# Tracing a nanobody interface on a Caldilinea response regulator

The target is a putative two-component response regulator from Caldilinea, possibly just one domain of it.

Target sequence: MASPNKTVLILDADEATRDLYRRGLGQSFTVMTAATEQDAWRIIESAPIDGLVLEPESLEDEAWGFIVRLRALERYRNLPIILCSTLDARRRGAELGATAYLIKPVTPEMLNRTLHNALQAGASLTER

Starting nanobody (VHH): EVQLVESGGGLVQAGGSLRLSCVASGIIISNHGMAWYRQPPGNERDWVATIFSSRLFYADSVKGRFTVSRDNAKNTLYLQMNSLEPEDTATYYCWDYRTNIWGQGTLVTVSS

Predicted structure:
Amino acid sequence: MASPNKTVLILDADEATRDLYRRGLGQSFTVMTAATEQDAWRIIESAPIDGLVLEPESLEDEAWGFIVRLRALERYRNLPIILCSTLDARRRGAELGATAYLIKPVTPEMLNRTLHNALQAGASLTER
Amino acid sequence: EVQLVESGGGLVQAGGSLRLSCVASGIIISNHGMAWYRQPPGNERDWVATIFSSRLFYADSVKGRFTVSRDNAKNTLYLQMNSLEPEDTATYYCWDYRTNIWGQGTLVTVSS
Repeated sequence: MASPNKTVLILDADEATRDLYRRGLGQSFTVMTAATEQDAWRIIESAPIDGLVLEPESLEDEAWGFIVRLRALERYRNLPIILCSTLDARRRGAELGATAYLIKPVTPEMLNRTLHNALQAGASLTER
Repeated sequence: EVQLVESGGGLVQAGGSLRLSCVASGIIISNHGMAWYRQPPGNERDWVATIFSSRLFYADSVKGRFTVSRDNAKNTLYLQMNSLEPEDTATYYCWDYRTNIWGQGTLVTVSS
């Protein structure tokens, strides 16, 4: 029950979604949320994160540039990134090494499972 | 097996140009985001440029001087470096976002 609290950043422009995920994931993770790219960078610069959940639509045309620039930081080159979006972004997510792609609607339970798998897979080679 | 092999490095005077190549095997380069990094002597690796689909991204320090491109038929990533400065001296690496594989690096030395 009390696993080490990994820090997850939720980047989603929708307040209701951020609140839902904060409450649903808070027992398993330290959850930080951002509505904009600017807020996300402030958080990342102030504290390390262990995973990112990104809705690409919340950054409009800049979602892929955000991932590129995040991975340009050595600390985050291999950061687990989960995309929550429509089907059209799946291929582009894979090209930039996204860990998982979830098709909305995404429940907190589904996201929690995906995060556990992604953060465990980063530490384990037996998840093949 | 995925391999990335850089070439084209060497000694050049400030103001000069070089073109680096990164030949990929074991992947189809057009299905991958690809990047150039550089490691100056005694320093950490710094991101230089990324090509992803038709989009190009550059570090501020190289914008307007460097151009990343690829030739899908040759499965090769390129970095055209113009107006070189001594601060560009580094070992240059290509990197694949999708597989997290690095090349072996090619040394560029810019003399004043």

The site combines helical target residues, including Trp64, Val68, Arg71, Arg92, Glu95 and Leu96, with loop residues such as Arg77 and Asn78. The nanobody meets it with all three binding loops (CDR1, CDR2 and CDR3) and part of its framework. Numbering is sequential along each chain and follows no antibody scheme.

All structures and effects here come from computational prediction, not measurement. Each variant is made from, and compared with, the parent sequence, meaning the best design so far.

## 1. Phe57Trp

Phe57, in the binder's CDR2, rests against target Gly65 and Val68. With tryptophan there, predicted affinity falls sharply, and no reliable binding arrangement emerges. The larger double ring may not fit against this helical surface.

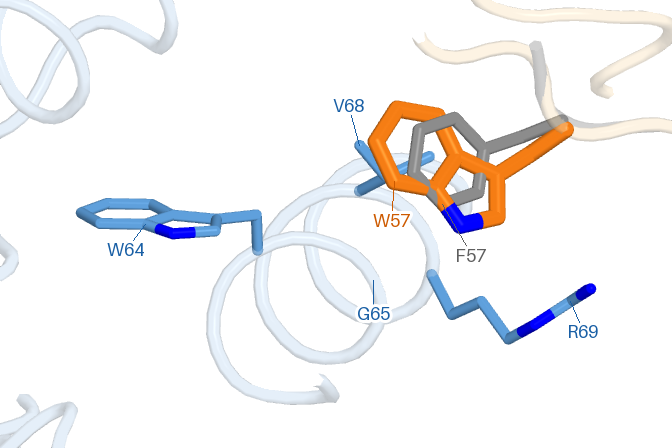
Phe57Trp overlaid on the parent's pose near target Gly65 and Val68, with the old side chain gray, the new one orange and target residues blue. Dashes in these pictures mark polar contacts in a single prediction; the text goes by what most predictions agree on, which may be fewer bonds.

## 2. Phe52Asp + Tyr97Gln

Phe52 in CDR2 touches target Trp64, Arg92, Glu95 and Leu96, while Tyr97 in CDR3 lies against Arg71 and Leu96. The pair is predicted to be strongly deleterious, leaving the binder's placement uncertain. Both replacements put polar groups near nonpolar Leu96, a plausible cost, but their effects cannot be separated.

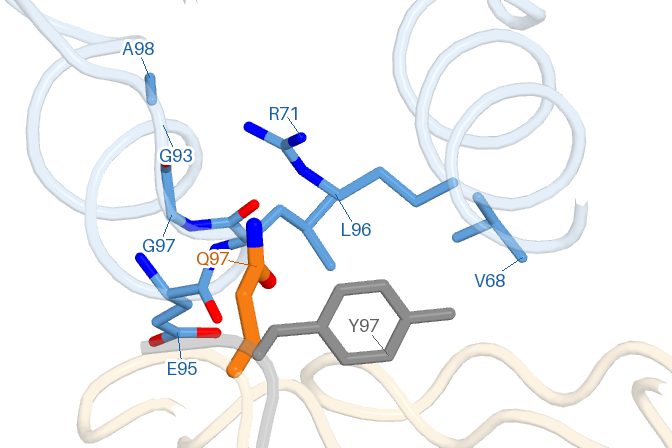
Tyr97Gln overlaid on the parent's pose, beside target Arg71 and Leu96.

## 3. Tyr58Phe + Arg98Glu

Tyr58 in CDR2 has no consistent target contact, and Arg98 in CDR3 leans on target Ala94. Predicted affinity is much lower, with no dependable pose. Reversing a charge near target Glu95 could be responsible, as could losing the tyrosine hydroxyl.

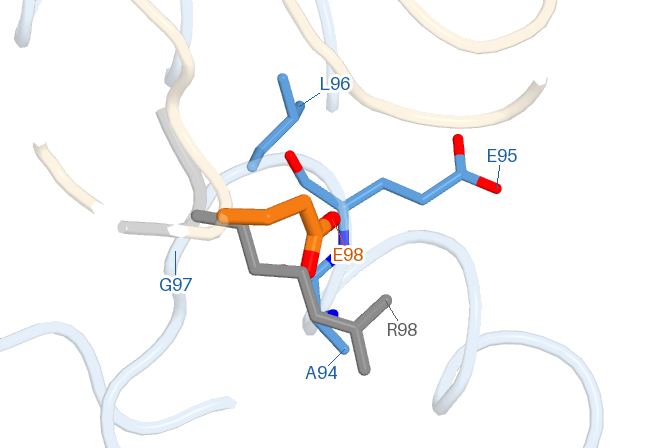
Arg98Glu overlaid on the parent's pose, near target Ala94 and Glu95.

## 4. Arg55Lys + Phe57His

In CDR2, Arg55 hydrogen-bonds to the backbone of target Asp61, and Phe57 covers Gly65 and Val68. These replacements are expected to hurt greatly, and the complex becomes uncertain. Histidine may be too polar for Val68, though lysine could also contribute.

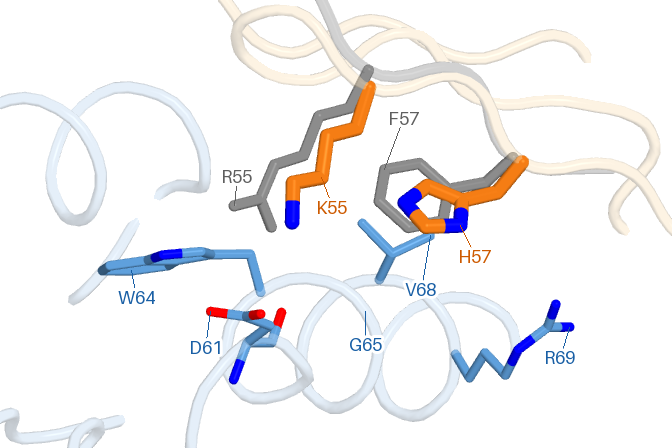
Arg55Lys + Phe57His overlaid on the parent's pose, near target Asp61, Gly65 and Val68.

## 5. Tyr58Asn + Arg98Thr

Binder Tyr58, without a regular target partner, and Arg98, against target Ala94, both become smaller polar residues. Predicted affinity falls steeply, and no clear pose results. Threonine may lack arginine's reach, or the Tyr58 ring may support the binder's own structure.

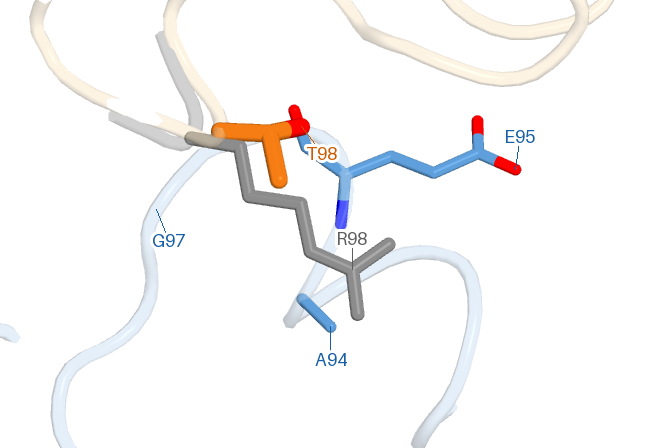
Arg98Thr overlaid on the parent's pose, near target Ala94, Glu95 and Gly97.

## 6. Tyr97Met + Arg98Trp

These CDR3 neighbors contact target Arg71 and Leu96 (Tyr97) and Ala94 (Arg98). Replacing both is expected to reduce affinity greatly. The binder cannot be placed reliably; bulky tryptophan may crowd the surface around Ala94, but this variant does not isolate it.

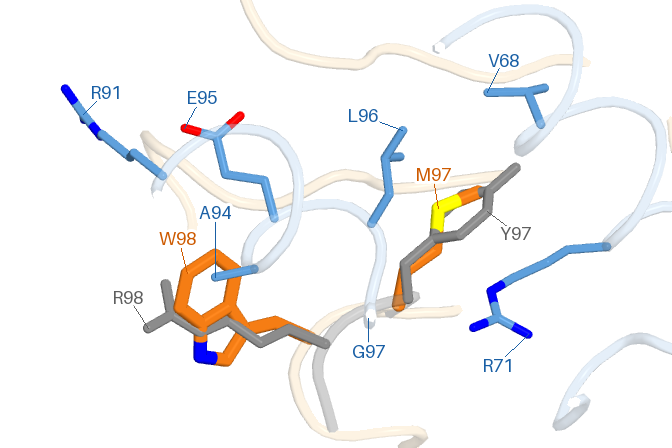
Tyr97Met + Arg98Trp overlaid on the parent's pose, near target Arg71, Ala94 and Leu96.

## 7. Gly33Asn + Phe52Asn

Gly33 in CDR1 shares a backbone-to-backbone hydrogen bond with target Glu95, and binder Phe52 touches Trp64, Arg92, Glu95 and Leu96. With two asparagines, predicted affinity is far lower and the pose is unresolved. A side chain at 33 could obstruct the close backbone approach, while an amide at 52 may suit Leu96 poorly.

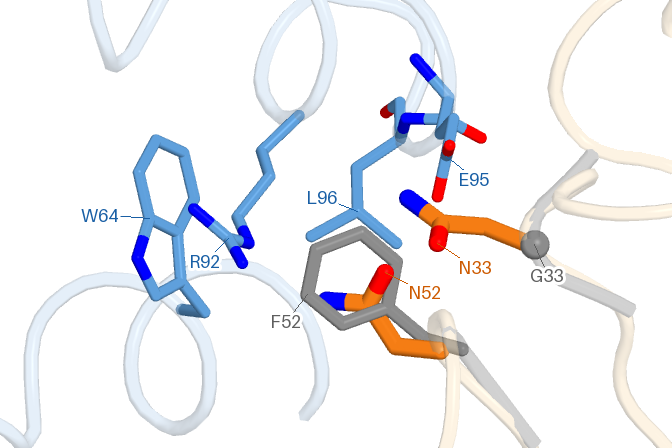
Gly33Asn + Phe52Asn overlaid on the parent's pose, near target Trp64, Glu95 and Leu96.

## 8. Thr50Ile

Thr50 in CDR2 sits against target Val68. Isoleucine is predicted to be strongly deleterious and gives no trustworthy pose. Although it seems a natural partner for valine, there may be no room for it, or the threonine hydroxyl may matter structurally.

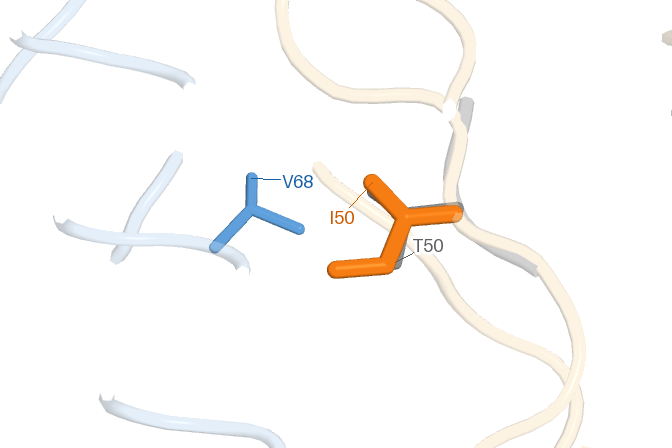
Thr50Ile overlaid on the parent's pose, beside target Val68.

## 9. His32Asn

His32 in CDR1 only grazes target Glu95. Predicted affinity falls sharply with asparagine, and the binder's position becomes uncertain. So marginal a contact does not explain this; histidine perhaps shapes the loop that presents Gly33.

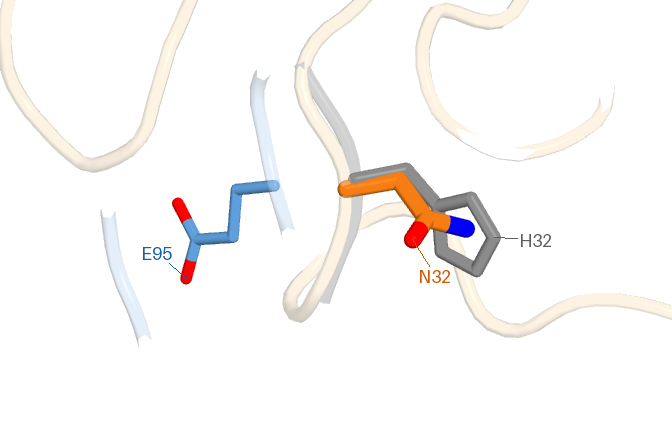
His32Asn overlaid on the parent's pose, beside target Glu95.

## 10. Ser54Asp + Asn100Lys

Ser54 in CDR2 makes no persistent target contact, while Asn100 in CDR3 hydrogen-bonds to target Asn78. Predicted affinity rises, and both replacements enter the parent sequence.

Lys100 lies along Asn78 and hydrogen-bonds to the target's Gly97 backbone, despite approaching positively charged Arg71. Asp54 still has no regular partner. Elsewhere, binder Tyr37 gains contact with target Arg77, and binder Asn31 loses its hydrogen bond to Arg91. Lysine's reach may help, but neither replacement is tested alone.

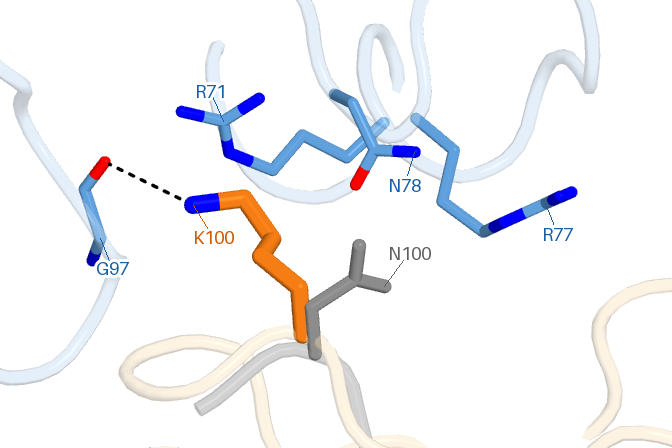
Asn100Lys with target Arg71, Arg77, Asn78 and Gly97.

## 11. Gly33Thr

Binder Gly33, bonded to the target's Glu95 backbone, now changes alone. Threonine is expected to hurt severely, and no convincing pose forms. The position probably needs glycine's small size or its unusual backbone freedom.

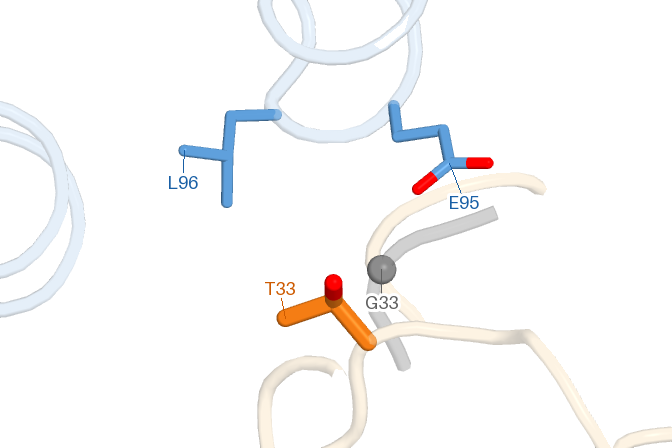
Gly33Thr beside target Glu95 and Leu96.

## 12. Ser30Tyr + Tyr97Pro

Ser30 in CDR1 brushes target Glu95, and binder Tyr97 contacts Arg71 and Leu96. Predicted affinity is much lower for this pair. Tyr30 reaches target Arg91, but Pro97 keeps only Leu96, and binder Arg55 and Lys100 lose their hydrogen bonds to the target backbone. Short, rigid proline may both uncover Arg71 and distort CDR3.

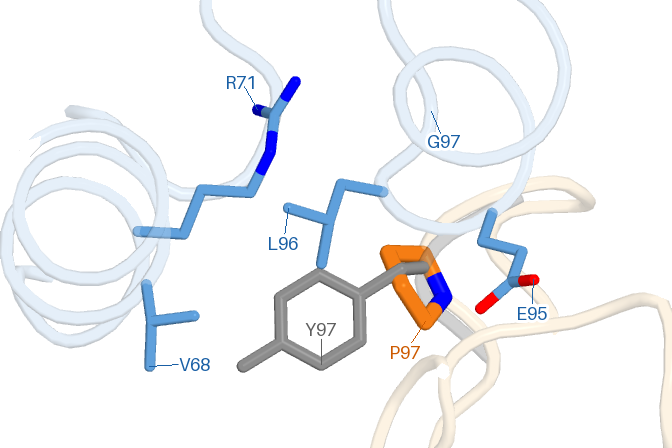
Tyr97Pro with target Arg71, Leu96 and Gly97.

## 13. Phe57Tyr + Tyr97Met

Binder Phe57 meets target Gly65 and Val68, and Tyr97 meets Arg71 and Leu96. The combination is predicted to be neutral, so the parent sequence stays. Both new side chains preserve those contacts, suggesting that position 97 needs nonpolar reach more than a ring. This also casts suspicion on Arg98Trp in variant 6, although the parent sequence differed.

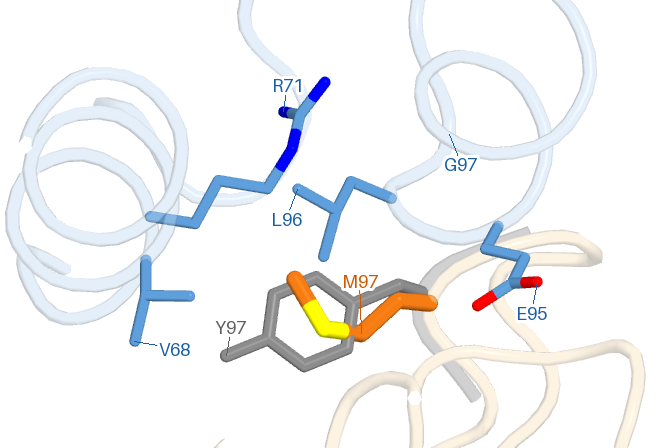
Tyr97Met with target Val68, Arg71 and Leu96.

## 14. Ile29Leu + Phe52Ala

Ile29 in CDR1 has no lasting target contact, whereas binder Phe52 touches Trp64, Arg92, Glu95 and Leu96. The pair is expected to enhance affinity and is carried forward.

Leu29 gains no partner, Ala52 retains only Leu96, and Lys100 loses its hydrogen bond to target Gly97. These contacts do not explain the gain. Alanine might relieve crowding while remaining nonpolar, or leucine might settle CDR1.

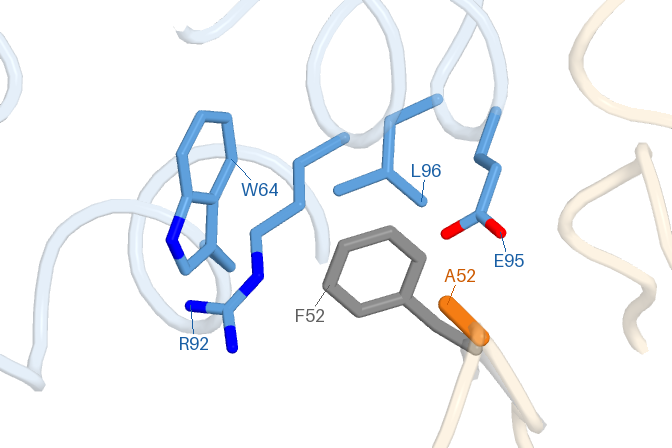
Phe52Ala with target Trp64, Arg92, Glu95 and Leu96.

## 15. Gly33Ser + Tyr97Ser

Serine replaces both binder Gly33, the backbone partner of target Glu95, and Tyr97, which covers Arg71 and Leu96. Predicted affinity falls a long way. Ser33 loses the hydrogen bond, and Ser97 merely skims Arg71, Glu95 and Gly97. Binder Ala52 and Ser53 gain contact with target Trp64, apparently too little to offset the two weakened anchors.

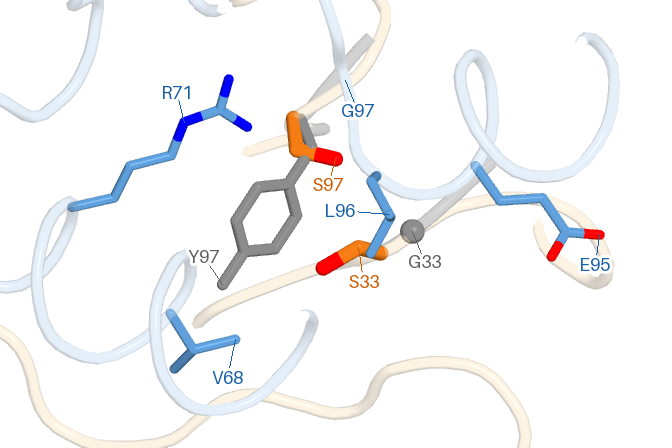
Gly33Ser + Tyr97Ser with target Arg71, Glu95 and Leu96.

## 16. Arg55Leu

In the current parent sequence, Arg55 of CDR2 sits near target Arg92, another positive charge. Leucine is predicted to be beneficial and is kept.

Leu55 nestles against target Trp64 and Arg92. Binder Asp54 now forms a salt bridge with Arg92, and Tyr37 hydrogen-bonds to target Arg77. The replacement probably removes repulsion, adds nonpolar contact and frees Arg92 to pair with the aspartate introduced earlier.

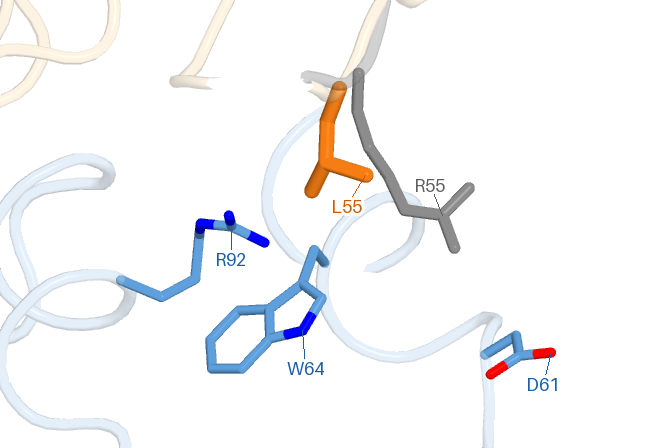
Arg55Leu with target Asp61, Trp64 and Arg92.

## 17. Gly33Gln

Binder Gly33 still holds its backbone hydrogen bond to target Glu95. Glutamine is expected to reduce affinity greatly, and the pose becomes unreliable. As with asparagine, threonine and serine, an added side chain may keep the two backbones apart.

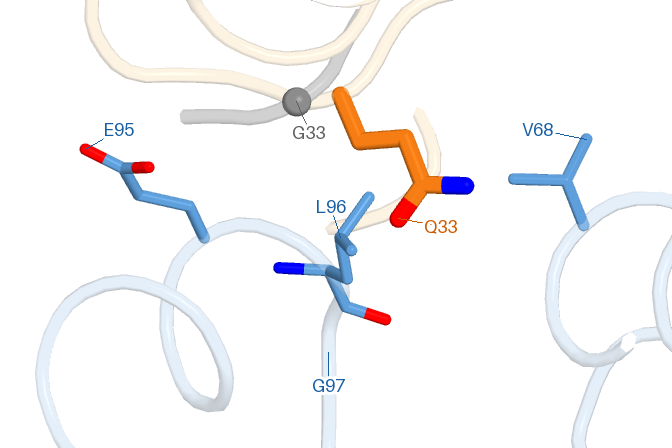
Gly33Gln with target Val68, Glu95 and Leu96.

## The resulting design

The best design is variant 16, carrying Ile29Leu + Phe52Ala + Ser54Asp + Arg55Leu + Asn100Lys. Its predicted affinity is much higher than the starting nanobody's, and its interface is modelled with confidence.

Final sequence: EVQLVESGGGLVQAGGSLRLSCVASGIILSNHGMAWYRQPPGNERDWVATIASDLLFYADSVKGRFTVSRDNAKNTLYLQMNSLEPEDTATYYCWDYRTKIWGQGTLVTVSS

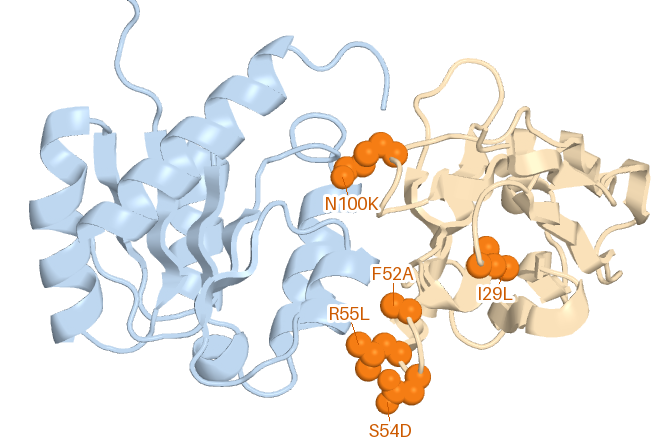
The final complex, with the target pale blue, the binder pale orange and side chains that differ from the start as orange spheres.

## What this target wants from a binder

The predictions favor glycine at binder position 33, bonded to the backbone of target Glu95, with His32 kept beside it. Against target Val68, they favor threonine at 50 and phenylalanine, or probably tyrosine, at 57. Position 97 appears to need a long, largely nonpolar side chain, such as tyrosine or methionine, spanning target Arg71 and Leu96.

Near target Trp64 and Arg92, they favor leucine over a positive charge at 55, with Asp54 supplying a salt bridge. Binder Leu29, Ala52, Asp54 and Lys100 all arrive in favorable pairs, so their individual worth is uncertain. Likewise, keeping Arg98 against target Ala94 is supported only by paired replacements.

Binder Ser53 hydrogen-bonds to Glu95, and the framework aromatics Tyr37, Trp47 and Trp102, with CDR3's Trp95, cover target Val68, Arg71, Ala72 and Arg77. None of these binder positions is varied, so their requirements are untested.

The predictions argue against a side chain at 33, isoleucine at 50 and tryptophan at 57. More tentatively, they disfavor polar residues at 52, histidine at 57, and glutamine, serine or proline at 97.